A minibinder for an acyl carrier protein

The starting design was an 87-residue minibinder that sat with its first and fourth helices against a mostly helical face of the target, an acyl carrier protein from Desulfoluna.

Target sequence: MTVLGKIQATLADILDVDAENIGTETYLFRDLDVESIDLLELAVSLSSEFNIDVNDDEVFLKTLRVYLSEPGDHITDTRAYLMEKYPYLTASRVDEILADQEGGPVLKVKDIADYVTWRSDAA

Starting binder sequence: NELKEKALKALLKRILKFLKEVLEKMKENGEDGLSFSDVEELVDLMESSGSEEEMEKIVDEKLAPHPDLRKIFRRLVKIYFRQKRKQ

Predicted structure:
């Protein structure tokens, strides 16, 4: 089973939904109504299934909205900052996130898959 | 077995952090009732317990005066024992 397939199955199990309704572009919050307590279980499931140390702030983009909502121009290149902060995100995904923020939380299933792959390769 | 225990310890750390945030929000709303030390004792008891049903009973009894927190703890007990069974 692929990394994406395992994540789809894990989410379906946690949320008690049909896994075939979960795709790469599915939003965890906007589409699946994930709650904070679901993320707690997801982090542990990812750690055990992929044998990685999951950092919740990294994988769930927890500080992203706080950072991007701060008033100020003391950060000269927001795109570069986000790519450094979240090295598993591609430049294209960072651009997508910056265009998408007004719709609410931006976290997608593909971001989880990319995080897992990145942490597995770094191990 | 060491990987299983490491994963469950990581879950317990996440549970305690989550509960600290819940208690801080309750305090901001003027709700007194449990210290963080009290919830740490419940989490320690959950870790030492082998029975989801026994732990649910303990939660129902200890948190009877705090129905919102009781609901949260019931969910955390289910999560913990579900993860323990997967290990």
């Amino acid at each position: 089973m692929t990394v994406l397939g395992k994540i789809q199955a894990t989410l379906a199990d946690i949320l008690d939904v049909d896994a075939e309704n979960i795709g790469t572009e599915t939003y965890l919050f906007r589409d699946l109504d994930v709650e904070s307590i679901d993320l707690l279980e997801l982090a542990v499931s990812l750690s055990s299934e992929f044998n990685i140390d999951v950092n919740d702030d990294e994988v769930f983009l927890k500080t992203l909205r706080v950072y991007l909502s701060e008033p100020g121009d003391h950060i000269t290149d927001t795109r570069a900052y986000l790519m450094e902060k979240y090295p598993y995100l591609t430049a294209s995904r960072v651009d997508e996130i910056l265009a998408d923020q007004e719709g609410g939380p931006v976290l997608k299933v593909k971001d989880i898959a990319d995080y897992v792959t990145w942490r597995s390769d770094a191990a | 077995n060491e990987l299983k225990e490491k994963a469950l310890k990581a879950l317990l750390k996440r549970i305690l952090k989550f509960l600290k945030e819940v208690l801080e929000k309750m305090k901001e709303n003027g709700e007194d009732g449990l210290s963080f030390s009290d919830v740490e004792e419940l989490v320690d008891l959950m870790e030492s317990s082998g029975s989801e049903e026994e732990m649910e009973k303990i939660v129902d009894e200890k948190l009877a005066p705090h129905p919102d927190l009781r609901k949260i703890f019931r969910r955390l007990v289910k999560i913990y024992f579900r993860q323990k069974r997967k290990q």

The binder's L11, F18, L76, I79 and Q83 covered a hydrophobic strip formed by the target's I37, L40 and V44. Around it, the binder's R14, R75, R82 and K86 paired with acidic side chains. All structures and outcomes here were computed, and none was confirmed by experiment.

Round 1. L3K/F18E/Q83I changed three binder residues: L3 had grazed the target's N51, F18 had rested on its I37 and L40, and Q83 had touched V44 and hydrogen-bonded to S45. In simulations, the variant bound far less favorably than the start. No reliable pose emerged. Placing a charge against the hydrophobic strip was a plausible cause, though F18E was not tested alone.

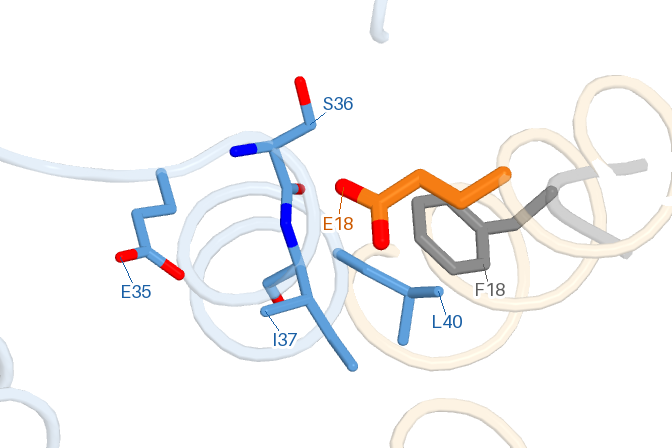
F18E, overlaid on the earlier pose near target E35, S36, I37 and L40, with the old side chain gray, the new one orange and target residues blue. Dashes in these pictures mark polar contacts in a single prediction; the text follows the consensus of the predictions, so the two can differ.

Round 2. In I15L/F18L/R75Q, I15 had brushed the target's L40, F18 had covered I37 and L40, and R75 had lain on I37 while pairing with D38. I'd call this a heavy loser for predicted binding. L18 kept only L40, and Q75 lost the salt bridge, so both packing and charge pairing may have suffered.

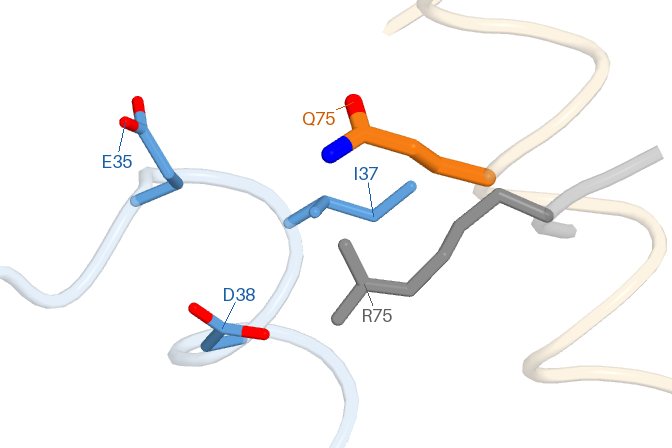
R75Q beside target E35, I37 and D38.

Round 3. R82L replaced an arginine that formed salt bridges with the target's D13 and E41. Binding dropped, per the model. The leucine settled against target V44 and S45, but that apparently could not repay the lost charge pairs.

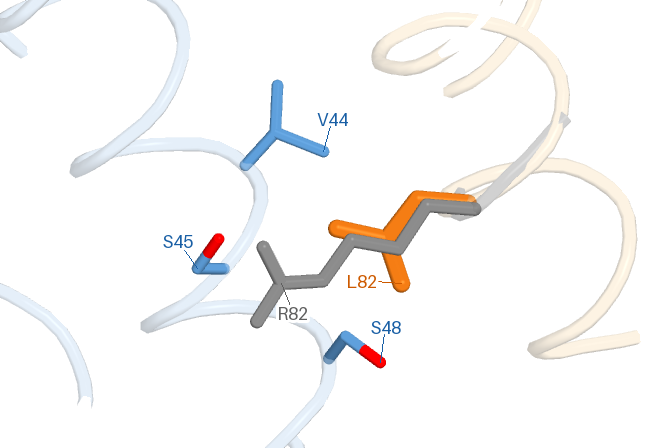
R82L near target V44, S45 and S48, with the old binder overlaid on the new pose.

Round 4. A7K lengthened a residue that had barely reached the target's V44 and S48. In summary, it was a predicted improvement, and it was carried forward. K7 hydrogen-bonded to the target's N51, probably adding an anchor at the edge of the interface.

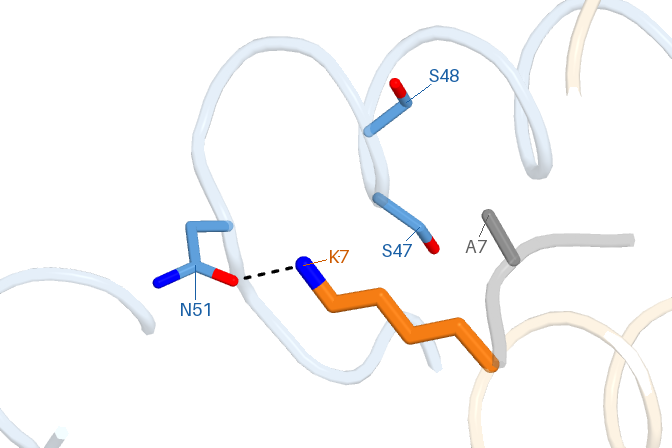
A7K beside target S47, S48 and N51.

Round 5. L3M/I79V altered L3, now without a steady contact, and I79, which leaned on the target's E41. Modelled binding was weaker than that of the best design so far. M3 grazed target N51 and V79 still met E41, so the contacts offered no clear explanation.

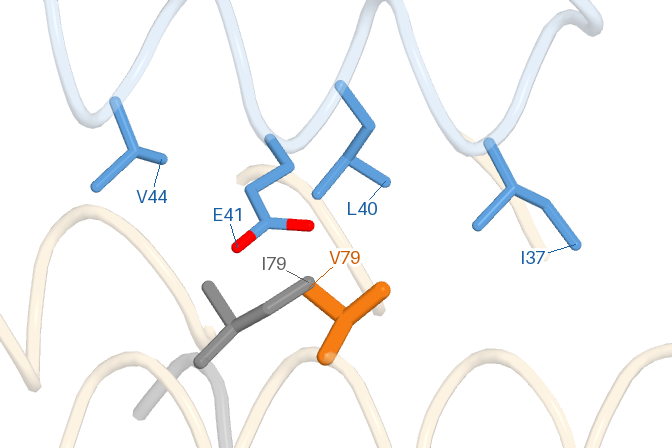
I79V among target I37, L40, E41 and V44.

Round 6. R75F put an aromatic ring where arginine had lain on the target's I37 and paired with D38 and E41. Per the model, it probably lowered affinity sharply. The binder could no longer be placed with confidence, which suggested that this acidic corner needed a positive partner more than hydrophobic bulk.

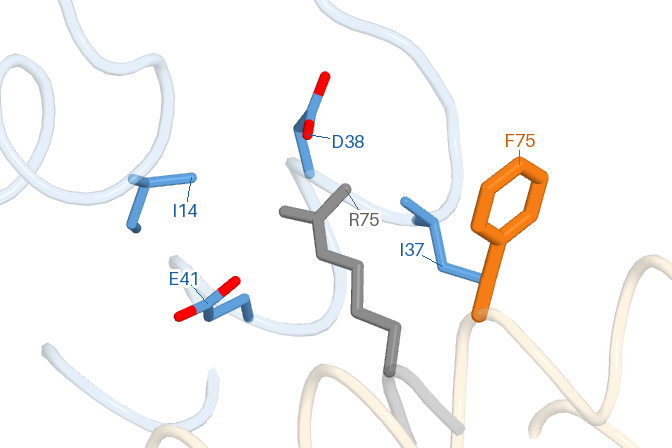
R75F with target I14, I37, D38 and E41.

Round 7. R75Y/L76P changed the same arginine and its neighbor, which also touched the target's I37. The simulated complex was far less favorable than that of the best design so far. Again the pose was uncertain. Tyrosine could not supply the charge, and proline may also have disrupted helix 4.

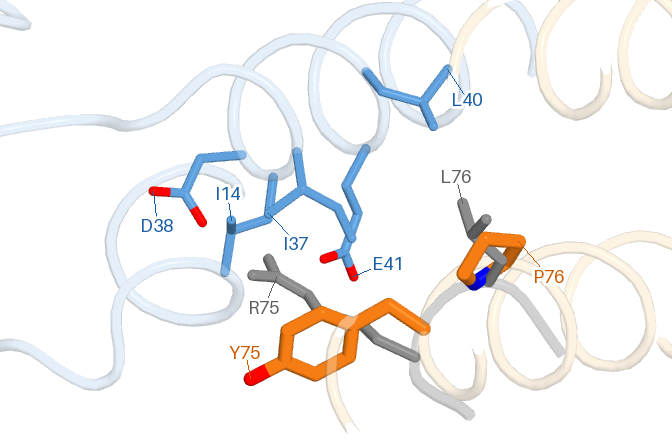
R75Y/L76P, overlaid on the earlier pose near target I14, I37, D38, L40 and E41.

Round 8. K7S/R14A shortened two side chains: K7 had bonded to the target's N51, while R14 had touched L40 and A43, hydrogen-bonded to the V54 backbone and paired with D56. I'd call it a loser for predicted binding. S7 had no lasting contact and A14 only skimmed L40, so both were likely too short to reach the old polar partners.

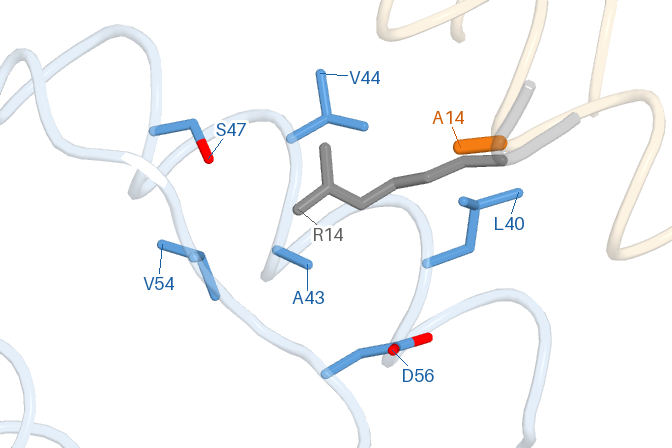
R14A with target L40, A43, V44, S47, V54 and D56.

Round 9. Next came L11V/D68N/K86S. L11 had rested on the target's V44, D68 had no steady partner, and K86 now just grazed target S48. Binding rose, per the model, and all three edits were kept. Their contacts were essentially unchanged, leaving the gain unexplained and no single edit to credit.

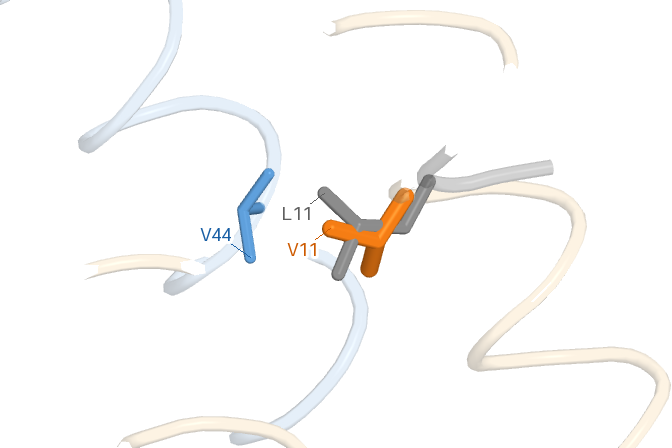
L11V beside target V44.

Round 10. In V39L/I72V/R82L, V39 had no steady contact, I72 had brushed the target's I37, and R82 had paired with D13 and E41. The prediction amounted to a large setback. L39 and V72 behaved like their predecessors, but L82 found no partner. Losing the salt bridges probably contributed, as in round 3.

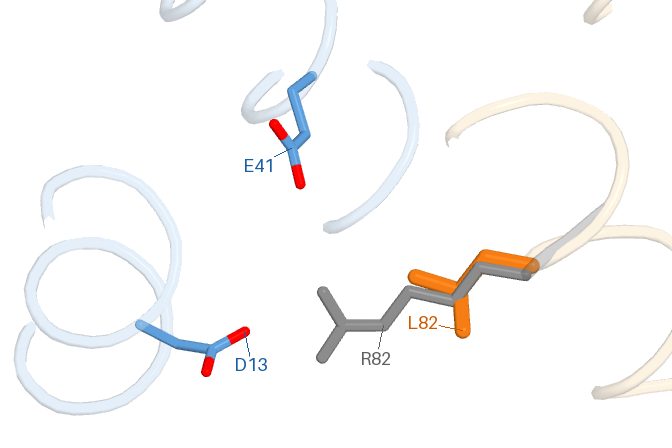
R82L with target D13 and E41.

Round 11. R14K/R82L repeated that edit and changed R14, which held the target's A43, V54 backbone and D56. Computed binding was weaker than that of the best design so far. K14 preserved both polar links, whereas L82 again made no steady contact, making it the likelier cause.

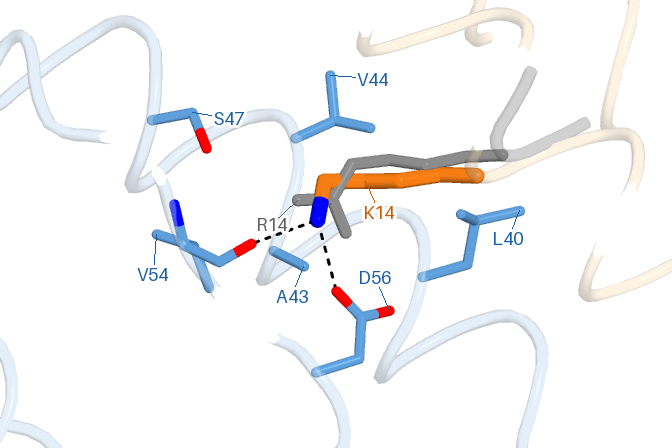
R14K with target L40, A43, V44, S47, V54 and D56.

Round 12. E52Q/P65G edited binder helix 3 and a loop, at sites with no steady target contact. Per the model, affinity probably changed little, and the edits were not kept. The new residues also stayed clear of the target, presumably explaining the indifference.

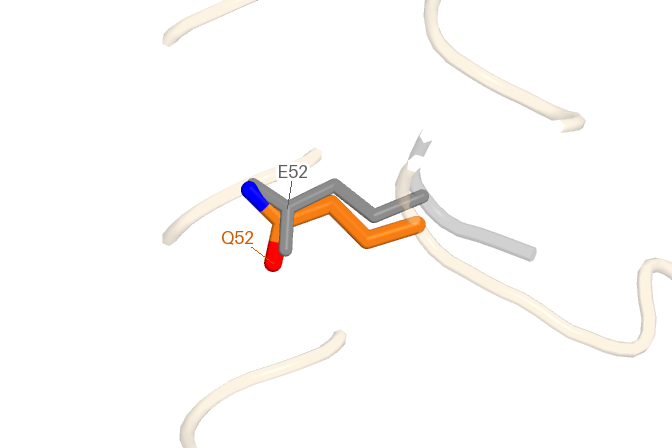
E52Q, with no target residue close enough to draw.

Round 13. In F18I/Q83F, F18 had covered the target's S36, I37 and L40, and Q83 had touched V44 and hydrogen-bonded to S48. In simulations, the variant bound far less favorably. I18 kept the same partners and F83 met only V44, while the binder's R14 lost its backbone bond and R82 its bridge to target D13. The altered shapes may have shifted how the binder sat.

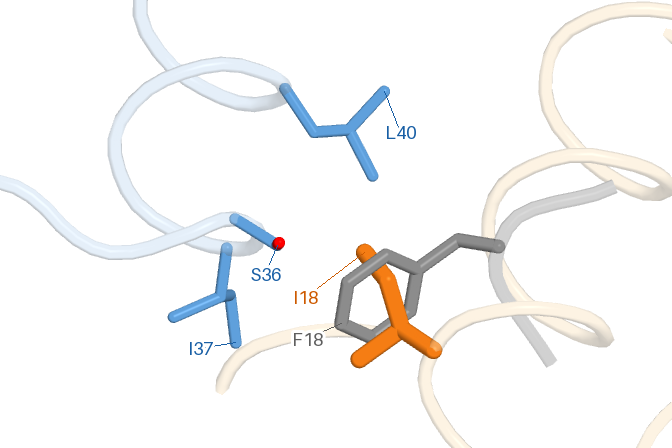
F18I against target S36, I37 and L40.

Round 14. F18I/I72V replaced the same ring and trimmed I72, which barely reached the target's I37. I'd call this a big loser for modelled binding. I18 again kept its neighbors, and again R14 lost its bond to the target's V54 backbone. The repetition pointed to F18I, without isolating it: a branched side chain may seat less well here than a broad ring.

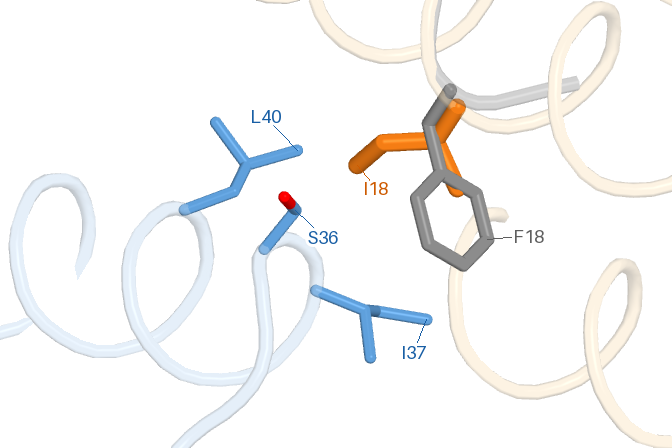
F18I near target S36, I37 and L40, with the old binder overlaid on the new pose.

Round 15. V11Q/Q83F changed two residues resting on the target's V44, with Q83 also bonded to S48. Binding rose, per the model, and this became the best design so far. Q11 only brushed target V44 and S47, while F83 spread across V44, S47 and S48. The binder's R14 gained packing, although R82 lost its bridge to target E41. The ring's wider coverage may have helped, but Q83F had also appeared in round 13, so any benefit likely depended on the accompanying edit.

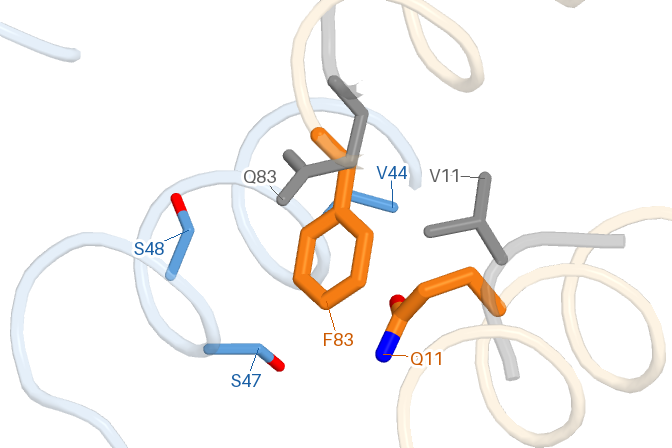
V11Q/Q83F beside target V44, S47 and S48.

Round 16. In R14H/I79V, R14 had engaged the target's L40, A43, V54 and D56, and I79 had covered L40, E41 and V44. In summary, it was a large predicted setback. H14 kept only the backbone bond, and V79 lost L40. The missing salt bridge and thinner cover over the strip probably both mattered.

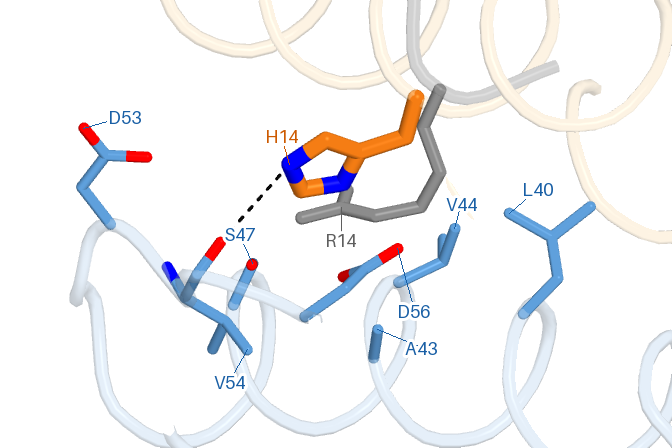
R14H with target L40, A43, V44, S47, D53, V54 and D56.

Round 17. R75K/L76I/R82M reworked helix 4, where R75 had held the target's I37, D38 and E41, L76 had covered I37 and L40, and R82 had paired with D13. Predicted binding was far weaker than that of the best design so far. K75 kept only I37, I76 barely reached its partners, and M82 lay against E41. Salt bridges and packing were lost together, and lysine's charge alone seemed unable to reproduce arginine's contacts.

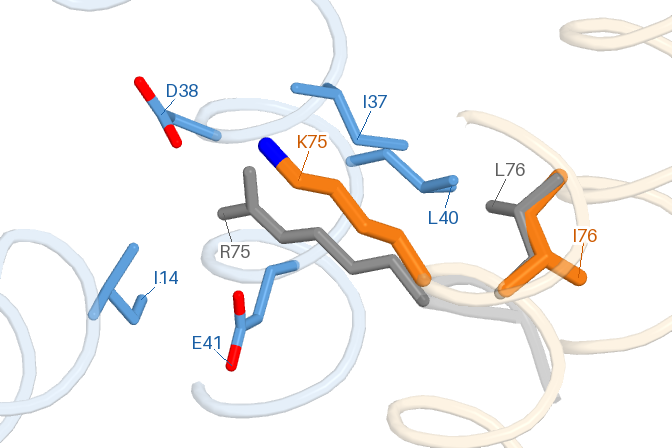
R75K/L76I with target I14, I37, D38, L40 and E41.

The best design overall came from round 15 and carried A7K/L11Q/D68N/Q83F/K86S relative to the start. It was predicted to bind far better than the starting design, with a confidently modelled interface.

Final sequence: NELKEKKLKAQLKRILKFLKEVLEKMKENGEDGLSFSDVEELVDLMESSGSEEEMEKIVDEKLAPHPNLRKIFRRLVKIYFRFKRSQ

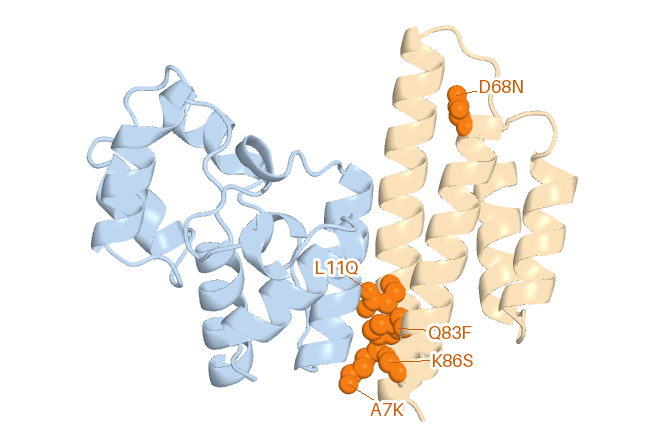
The final complex, with the target pale blue, the binder pale orange and side chains that differ from the start as orange spheres.

For this target, the predictions favored a hydrophobic center ringed by long, positive side chains. At the center, the binder's I15, F18, L76 and I79 covered the target's I37, L40 and V44, and F83, introduced with Q11, extended the cover to S47 and S48. At the rim, they favored binder R14 for target D56 and the V54 backbone, R75 for D38 and E41, R82 for D13, and K7 for N51. Single edits supported the choices at binder positions 7, 75 and 82, while the rest were inferred from combinations. The predictions argued against replacing any of the three arginines, giving up the ring at 18, shortening I79, or putting proline or isoleucine at 76.